Mutating a nanobody against a GYD domain protein

A leucine stands out on one strand of this target, a protein of the GYD domain superfamily. It offers a greasy side chain in a site otherwise rich in lysines, glutamines and acidic residues.

The target sequence is: MALYVMLTALTSEGRRTLKERPERIKEVNQEVEKMGVKILQQYAVLGPYDFVNILDAPNNEVISKVAVELGSRGTIQTTTLPALPIDDFIQAVKK

The binder is a 120-residue nanobody that starts as: QVQLQESGGGLVQPGGSLRLSCAASGSISDINRMGWYRQTPGNQRELVATITAGGVTNYADSLKGRFTISRENAENTVYLQMNSLKPEDTAIYYCKYEEYRYGKPNKVYWGQGTQVTVSS

Computed backbone of the complex, before any changes:
Amino acid sequence: MALYVMLTALTSEGRRTLKERPERIKEVNQEVEKMGVKILQQYAVLGPYDFVNILDAPNNEVISKVAVELGSRGTIQTTTLPALPIDDFIQAVKK
Amino acid sequence: QVQLQESGGGLVQPGGSLRLSCAASGSISDINRMGWYRQTPGNQRELVATITAGGVTNYADSLKGRFTISRENAENTVYLQMNSLKPEDTAIYYCKYEEYRYGKPNKVYWGQGTQVTVSS
């Protein structure tokens, strides 16, 4: 399993949807979970992005499929970063 | 090694409420998800609700609004508040603990199950 940081920016259509029905966030979370990705932490944030998600997924192929699916809806743009817990990163560099 | 202890099941009338608890002990990971699945005879276990150590919840669509999952991280215990219980909620409810492992498959533990019976 691998960790990812997914940064999400709402489009204008996404902001309209969220203003009208904010509970849609939880529905989208369920759809992501059904695709094999677990949402470990989720925050609404301020700045150039609107959400930060910490994700647990099998591999790049699965997370890429989720990113394409979410982006194809026209409500968000995603930026996805592979991530390591800091202790795992330290050990990898020491090799 | 993680051990799970479930409690709170039993017999209840339709429209009633129950609160299930599941306490995890042993070597608890910082990155984990706990939750509840249920099973009726002849069927696969189905998702009820999950909550991550980070507080992210997930619910089965059919149970939204009636069941609430919560978590007390200091005691590594999750709770399932079940309201407005119906006869179709009758099942064995299993606690699940899943932890993230770097570069390996996640490790999964299951509880022994607790019976919930809603009499018609």
């Amino acid at each position: 399993m691998a960790l990812y940081v997914m940064l999400t920016a709402l489009t204008s259509e996404g902001r309209r949807t969220l203003k009208e029905r904010p509970e849609r966030i939880k529905e989208v979370n369920q759809e992501v979970e059904k695709m094999g990705v677990k949402i470990l932490q989720q925050y609404a944030v301020l700045g150039p992005y609107d959400f930060v998600n910490i994700l647990d997924a099998p591999n790049n192929e699965v997370i890429s499929k989720v990113a394409v699916e979410l982006g194809s809806r026209g409500t968000i743009q995603t930026t996805t970063l592979p991530a390591l817990p800091i202790d795992d990163f330290i050990q990898a560099v020491k090799k | 090694q993680v051990q799970l202890q479930e409690s709170g099941g039993g017999l209840v009338q339709p429209g009633g409420s129950l609160r299930l608890s599941c306490a995890a002990s042993g070597s608890i990971s910082d990155i984990n998800r706990m939750g509840w699945y249920r099973q009726t005879p002849g069927n696969q276990r189905e998702l009820v609700a999950t909550i991550t150590a980070g507080g992210v919840t997930n619910y089965a669509d059919s149970l939204k609004g009636r069941f609430t999952i919560s978590r007390e991280n200091a005691e590594n215990t999750v709770y399932l508040q079940m309201n407005s219980l119906k006869p179709e909620d009758t099942a064995i409810y299993y606690c699940k603990y899943e932890e993230y492992r770097y570069g390996k498959p996640n490790k999964v533990y299951w509880g022994q199950g607790t019976q919930v019976t809603v009499s018609s």

Residues are numbered sequentially along each chain, with no antibody numbering scheme. Every structure here, like every gain, loss or lack of change, is a computational estimate and not a measurement.

The first variant changes binder threonine 57 to alanine, in CDR2, and is predicted to be harmful. Neither it nor the starting design has a reliable placement on the target, so contacts cannot explain the result. The starting design remains the current lead.

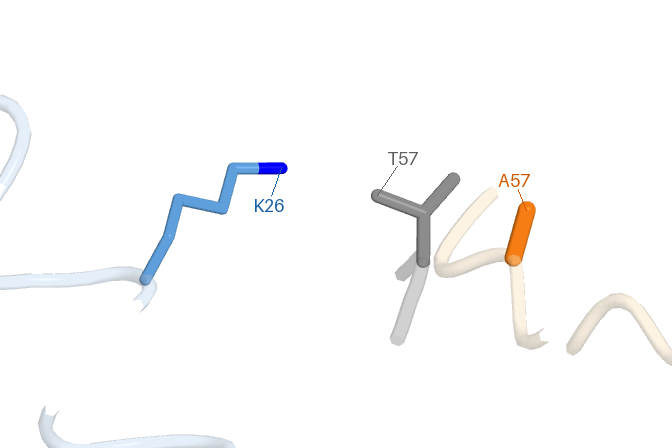
Threonine 57 to alanine with target Lys26, showing the old side chain in gray, the new one in orange and the target in blue. Here and below, any dashes link polar atoms that lie close in one sampled model; the text counts only contacts that most of the models share.

Combining isoleucine 31 to glycine and arginine 33 to glutamate in CDR1 with lysine 104 to glutamate in CDR3 makes the nanobody less likely to bind, by the model. Two charges reverse and a hydrophobic side chain disappears, but with still no dependable pose, the cause is unclear.

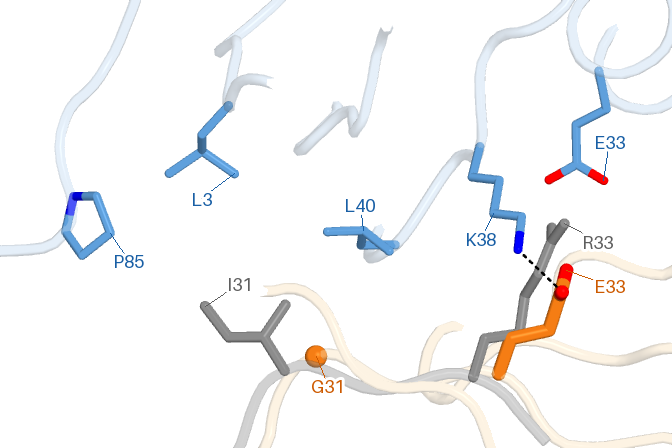
Arginine 33 to glutamate and isoleucine 31 to glycine, with target Leu3, Glu33, Lys38, Leu40 and Pro85.

Glycine 54 to phenylalanine, in CDR2, is predicted to be helpful. A credible complex now appears, with the new ring resting against target Gln41. An aromatic ring offers a broad surface where glycine has no side chain, which may give the loop a foothold on the strand. This variant becomes the current lead.

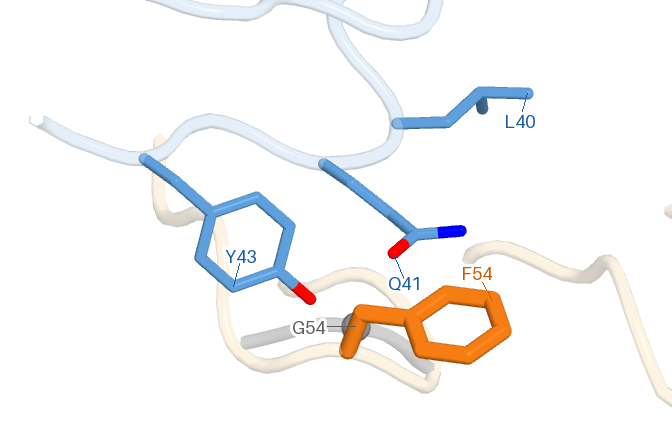
Glycine 54 to phenylalanine, with target Leu40, Gln41 and Tyr43.

In CDR3, glycine 103 to glutamate is predicted to be harmless, though no gain. Either residue only grazes target Met1, so the added charge seems to find no partner. The mutation is not kept.

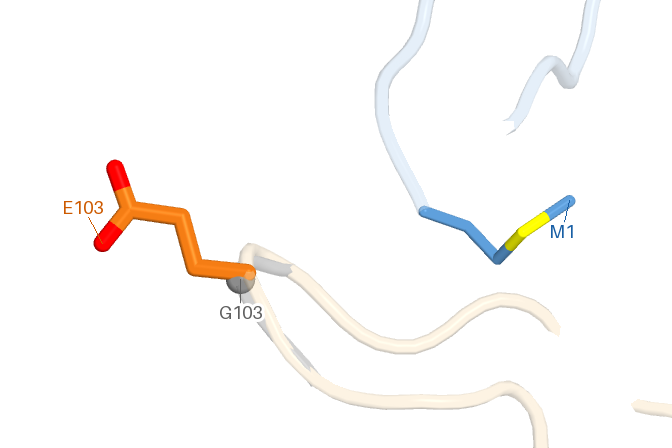
Glycine 103 to glutamate, with target Met1.

Arginine 33 to tyrosine, threonine 57 to alanine and glycine 103 to glutamate together give a variant that is more likely to bind, by the model. Binder Arg33 forms a salt bridge with target Glu33, but it also lies against target Lys38, another positive charge. Tyrosine gives up the bridge and removes that repulsion, fits against target Lys38, Leu40 and Asp56, and hydrogen bonds to Asp56. Binder Ala57 loses threonine's faint contact with target Lys26, and binder Glu103 only brushes target Met1.

Elsewhere, binder Ile31 and Phe54 now reach target Leu40, binder Asn58 hydrogen bonds to target Glu33, and binder Glu98 no longer sits near the like charge of target Asp56. The contacts suggest a role for the tyrosine, but this variant does not isolate it. All three mutations join Phe54 in the current lead.

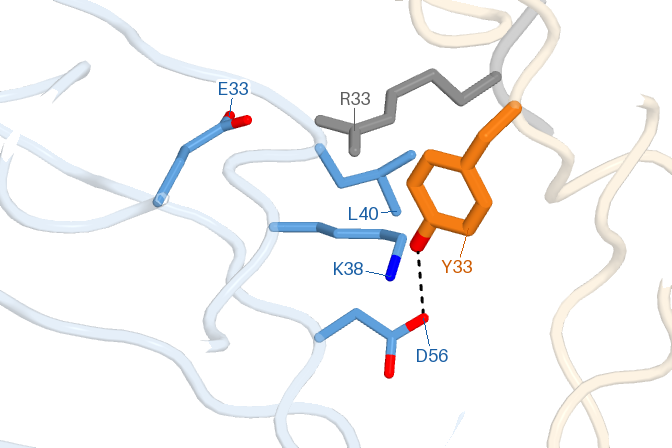
Arginine 33 to tyrosine, with target Glu33, Lys38, Leu40 and Asp56.

A variant carrying threonine 52 to leucine, arginine 101 to alanine and asparagine 106 to valine is predicted to be very harmful. In the current lead, Thr52 of CDR2 touches target Leu40 and hydrogen bonds to its backbone. In CDR3, Asn106 lies against target Met1 and hydrogen bonds to target Asp56, while Arg101 hardly reaches Met1. The nonpolar replacements can make neither hydrogen bond, which may be why the pose is no longer reliable, though no single mutation can be blamed.

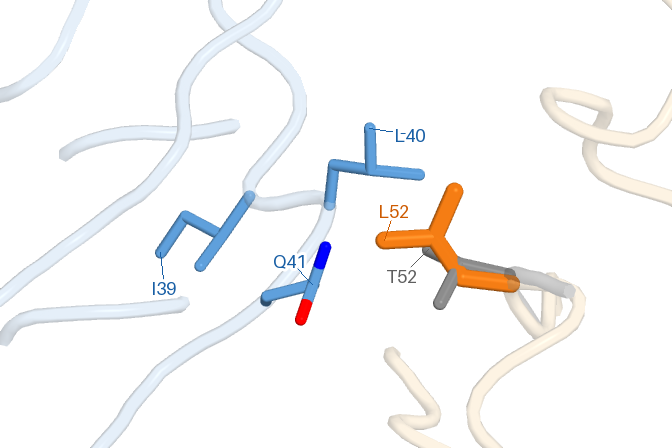
Threonine 52 to leucine, laid onto the current lead's pose, with target Ile39, Leu40 and Gln41.

With tyrosine 102 to isoleucine, in CDR3, the nanobody is far less likely to bind, by the model. The tyrosine rests on target Leu84 and Asp88, and without it no convincing complex emerges. Isoleucine is hydrophobic but short and branched, so it probably cannot cover that mixed greasy and polar patch as a flat ring does.

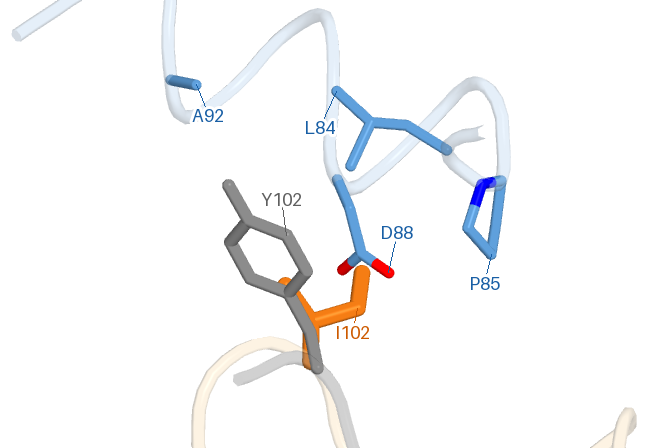
Tyrosine 102 to isoleucine, laid onto the current lead's pose, with target Leu84, Pro85, Asp88 and Ala92.

Proline 105 to arginine, also in CDR3, leaves the design about as likely to bind, by the model. Proline skims target Met1, and arginine finds no lasting contact. Binder Glu103 gains a backbone-to-backbone hydrogen bond with Met1, but there is no clear net benefit, so proline stays.

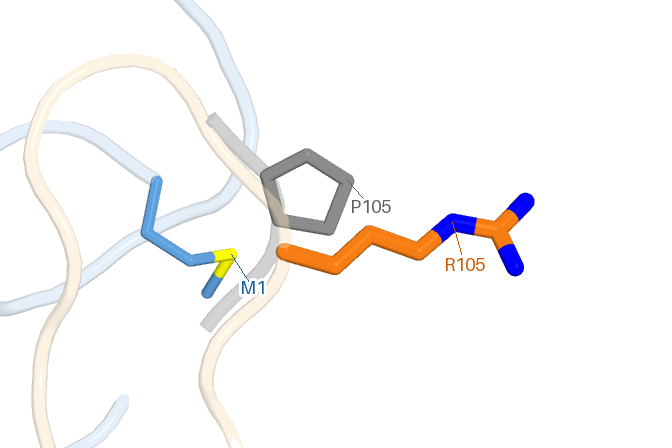
Proline 105 to arginine, with target Met1.

Changing binder tyrosine 33 to phenylalanine is predicted to be harmful. The ring still sits against target Lys38, Leu40 and Asp56, but the hydrogen bond to Asp56 is gone. Since the two side chains differ only by a hydroxyl, this is good evidence that the bond adds something beyond the packing.

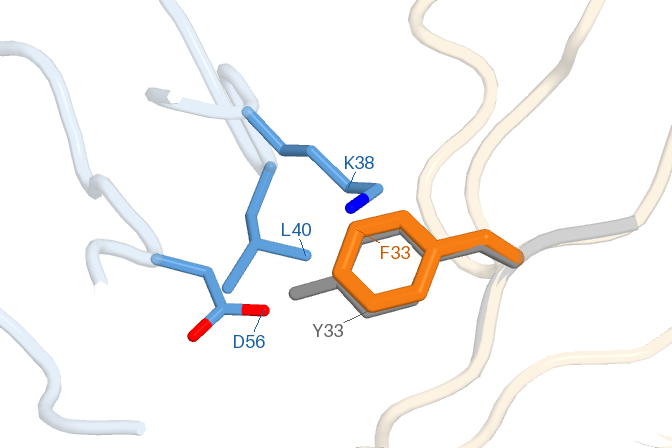
Tyrosine 33 to phenylalanine, with target Lys38, Leu40 and Asp56.

Arginine 101 to aspartate makes binding much less likely, by the model. The arginine has only a glancing contact with target Met1, yet the variant has no trustworthy pose, so the contacts do not explain the result. One possibility is that reversing the charge disturbs a CDR3 loop that already carries Glu98, Glu99 and Glu103.

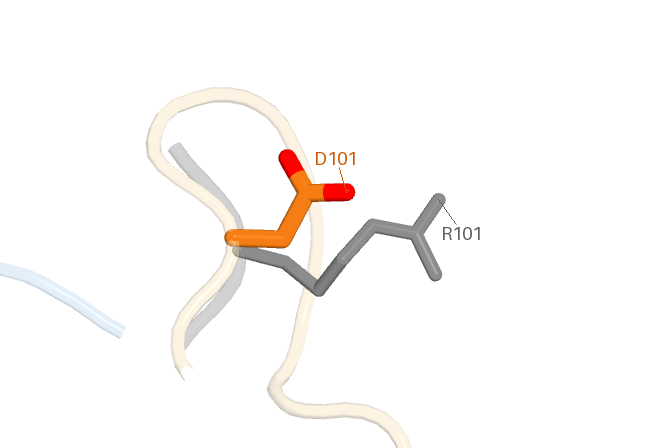
Arginine 101 to aspartate, laid onto the current lead's pose, with no target residue near enough to draw.

Taken together, tyrosine 33 to asparagine, threonine 52 to isoleucine and asparagine 106 to tyrosine are predicted to be severely harmful. In the current lead, these side chains hydrogen bond to target Asp56 and the backbone of target Leu40. With all of them replaced, the nanobody cannot be placed with confidence. Lost bonds and altered shapes could both contribute.

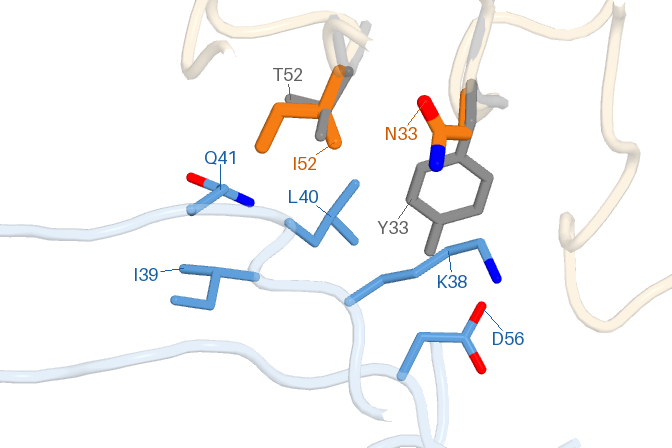
Tyrosine 33 to asparagine and threonine 52 to isoleucine, laid onto the current lead's pose, with target Lys38, Leu40 and Asp56.

Glutamate 98 to leucine, in CDR3, is predicted to be very harmful. The glutamate lies along target Lys38 and forms a salt bridge with it. Leucine has similar bulk but no charge, and the variant loses its defined pose, which suggests that the lysine needs an acidic partner.

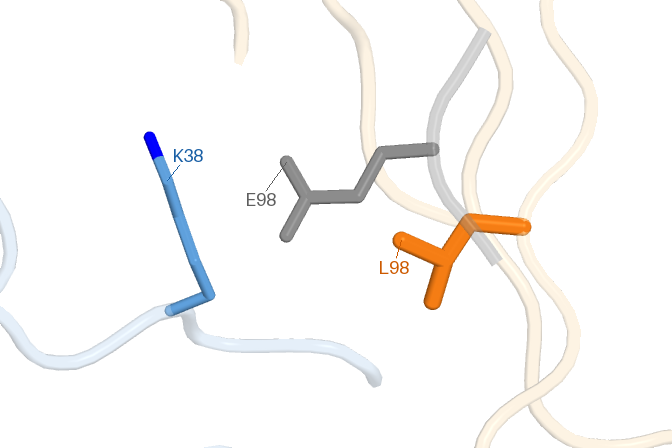
Glutamate 98 to leucine, with target Lys38.

The variant with tyrosine 33 to threonine, valine 56 to tryptophan and asparagine 106 to methionine is far less likely to bind, by the model. Binder Val56, in CDR2, nestles against target Ile39, Leu40 and Gln41, where tryptophan may be too large. The other mutations remove the side chains that hydrogen bond to target Asp56. No reliable pose remains, and these effects cannot be separated.

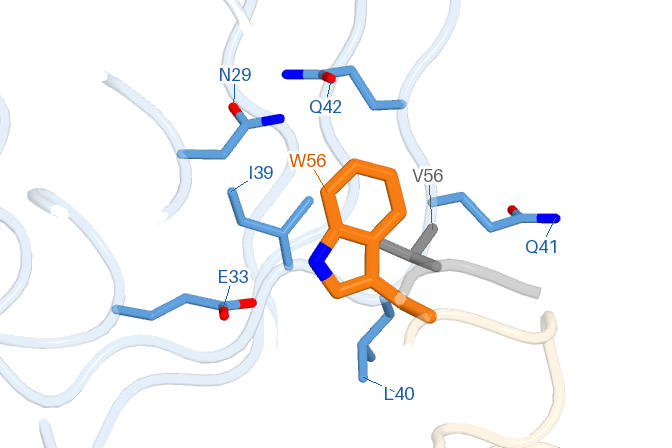
Valine 56 to tryptophan, with target Asn29, Glu33, Ile39, Leu40, Gln41 and Gln42.

Mutating binder tyrosine 33 to glutamate is predicted to be harmful. The glutamate keeps contact with target Lys38 and gains a salt bridge to it. However, it loses tyrosine's contacts with target Leu40 and Asp56 and comes close to the target's own Glu33. With opposite target charges side by side, arginine and glutamate each meet attraction and repulsion here, which may be why a neutral ring suits the position.

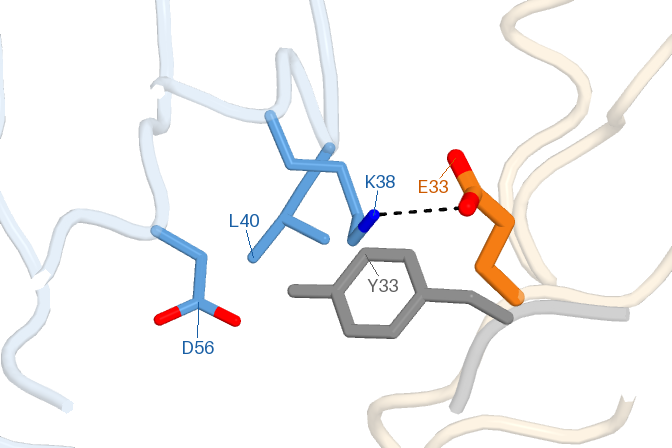
Tyrosine 33 to glutamate, with target Lys38, Leu40 and Asp56.

Threonine 52 to serine is predicted to be helpful. Both residues touch target Leu40 and hydrogen bond to its backbone, so the contacts do not account for the gain. Dropping the methyl group may let the hydroxyl settle more comfortably against the strand. Ser52 goes into the current lead.

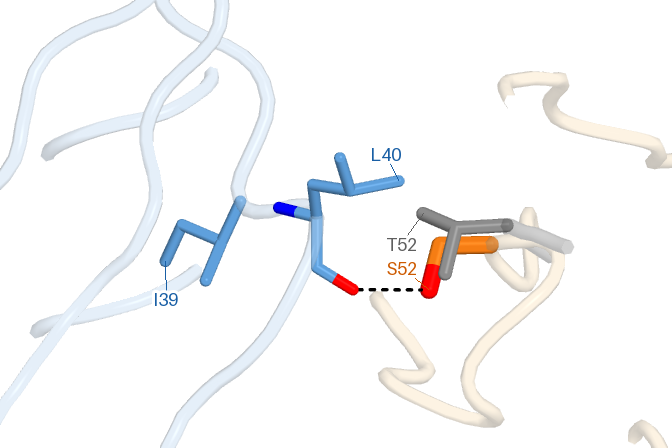
Threonine 52 to serine, with target Ile39 and Leu40.

Glutamate 98 to aspartate leaves the nanobody less likely to bind, by the model. The salt bridge with target Lys38 survives, but the shorter side chain no longer lies snugly against the lysine. Set beside the larger loss with leucine, this suggests that charge matters most and reach adds to it. Glutamate stays.

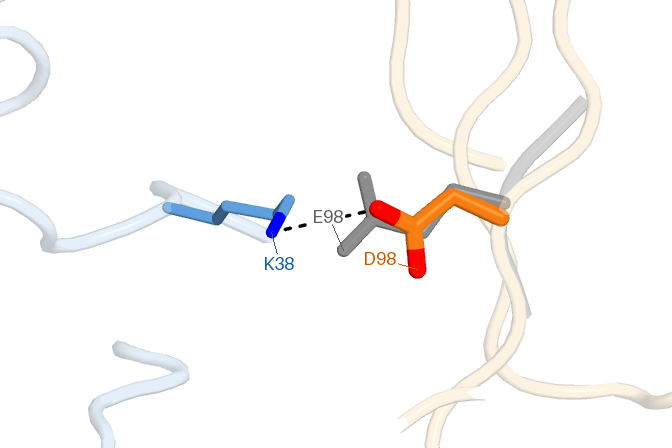
Glutamate 98 to aspartate, with target Lys38.

The best design overall carries arginine 33 to tyrosine, threonine 52 to serine, glycine 54 to phenylalanine, threonine 57 to alanine and glycine 103 to glutamate. By the model, it is far more likely to bind than the starting design, although confidence in its predicted interface is only moderate.

Its sequence is: QVQLQESGGGLVQPGGSLRLSCAASGSISDINYMGWYRQTPGNQRELVATISAFGVANYADSLKGRFTISRENAENTVYLQMNSLKPEDTAIYYCKYEEYRYEKPNKVYWGQGTQVTVSS

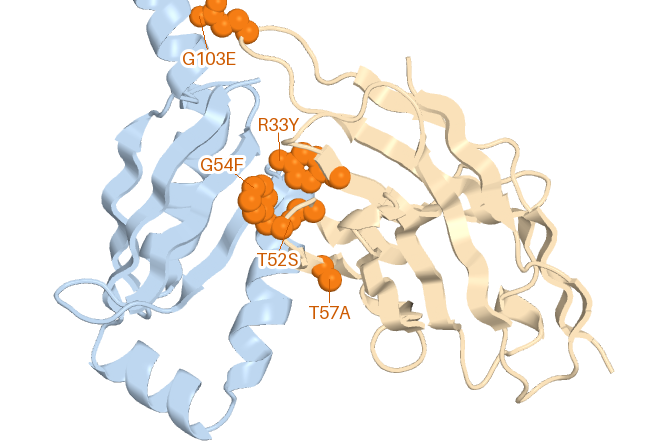
The whole final complex, with the target in pale blue, the binder in pale orange and the side chains that differ from the start as orange spheres.

The predictions favor a binder that covers the target strand from Lys38 to Gln41 and supplies hydrogen bonds to target Asp56. On the binder, that means tyrosine at 33 for both ring and hydroxyl, a small hydroxyl side chain at 52, an aromatic ring at 54, and glutamate at 98 to pair with target Lys38. They also favor keeping binder Tyr102 over target Leu84 and Asp88.

Binder Ile31, Val56 and Asn106 make contacts that look worth preserving, though they are only ever mutated in combinations. Untested support comes from binder Tyr100 against the target's N-terminus, binder Asn58 and Tyr59 at target Glu33 and Gln30, and framework Asp61 and Lys64, which form salt bridges with target Lys34 and Glu27. Binder Ala57 and Glu103 show no benefit on their own.

The predictions argue against a charge at binder position 33, a shorter or nonpolar residue at 98, isoleucine at 102, and replacing several hydrogen-bonding side chains at once. They also disfavor aspartate in place of Arg101, a reminder that a residue with almost no target contact is not always free to change.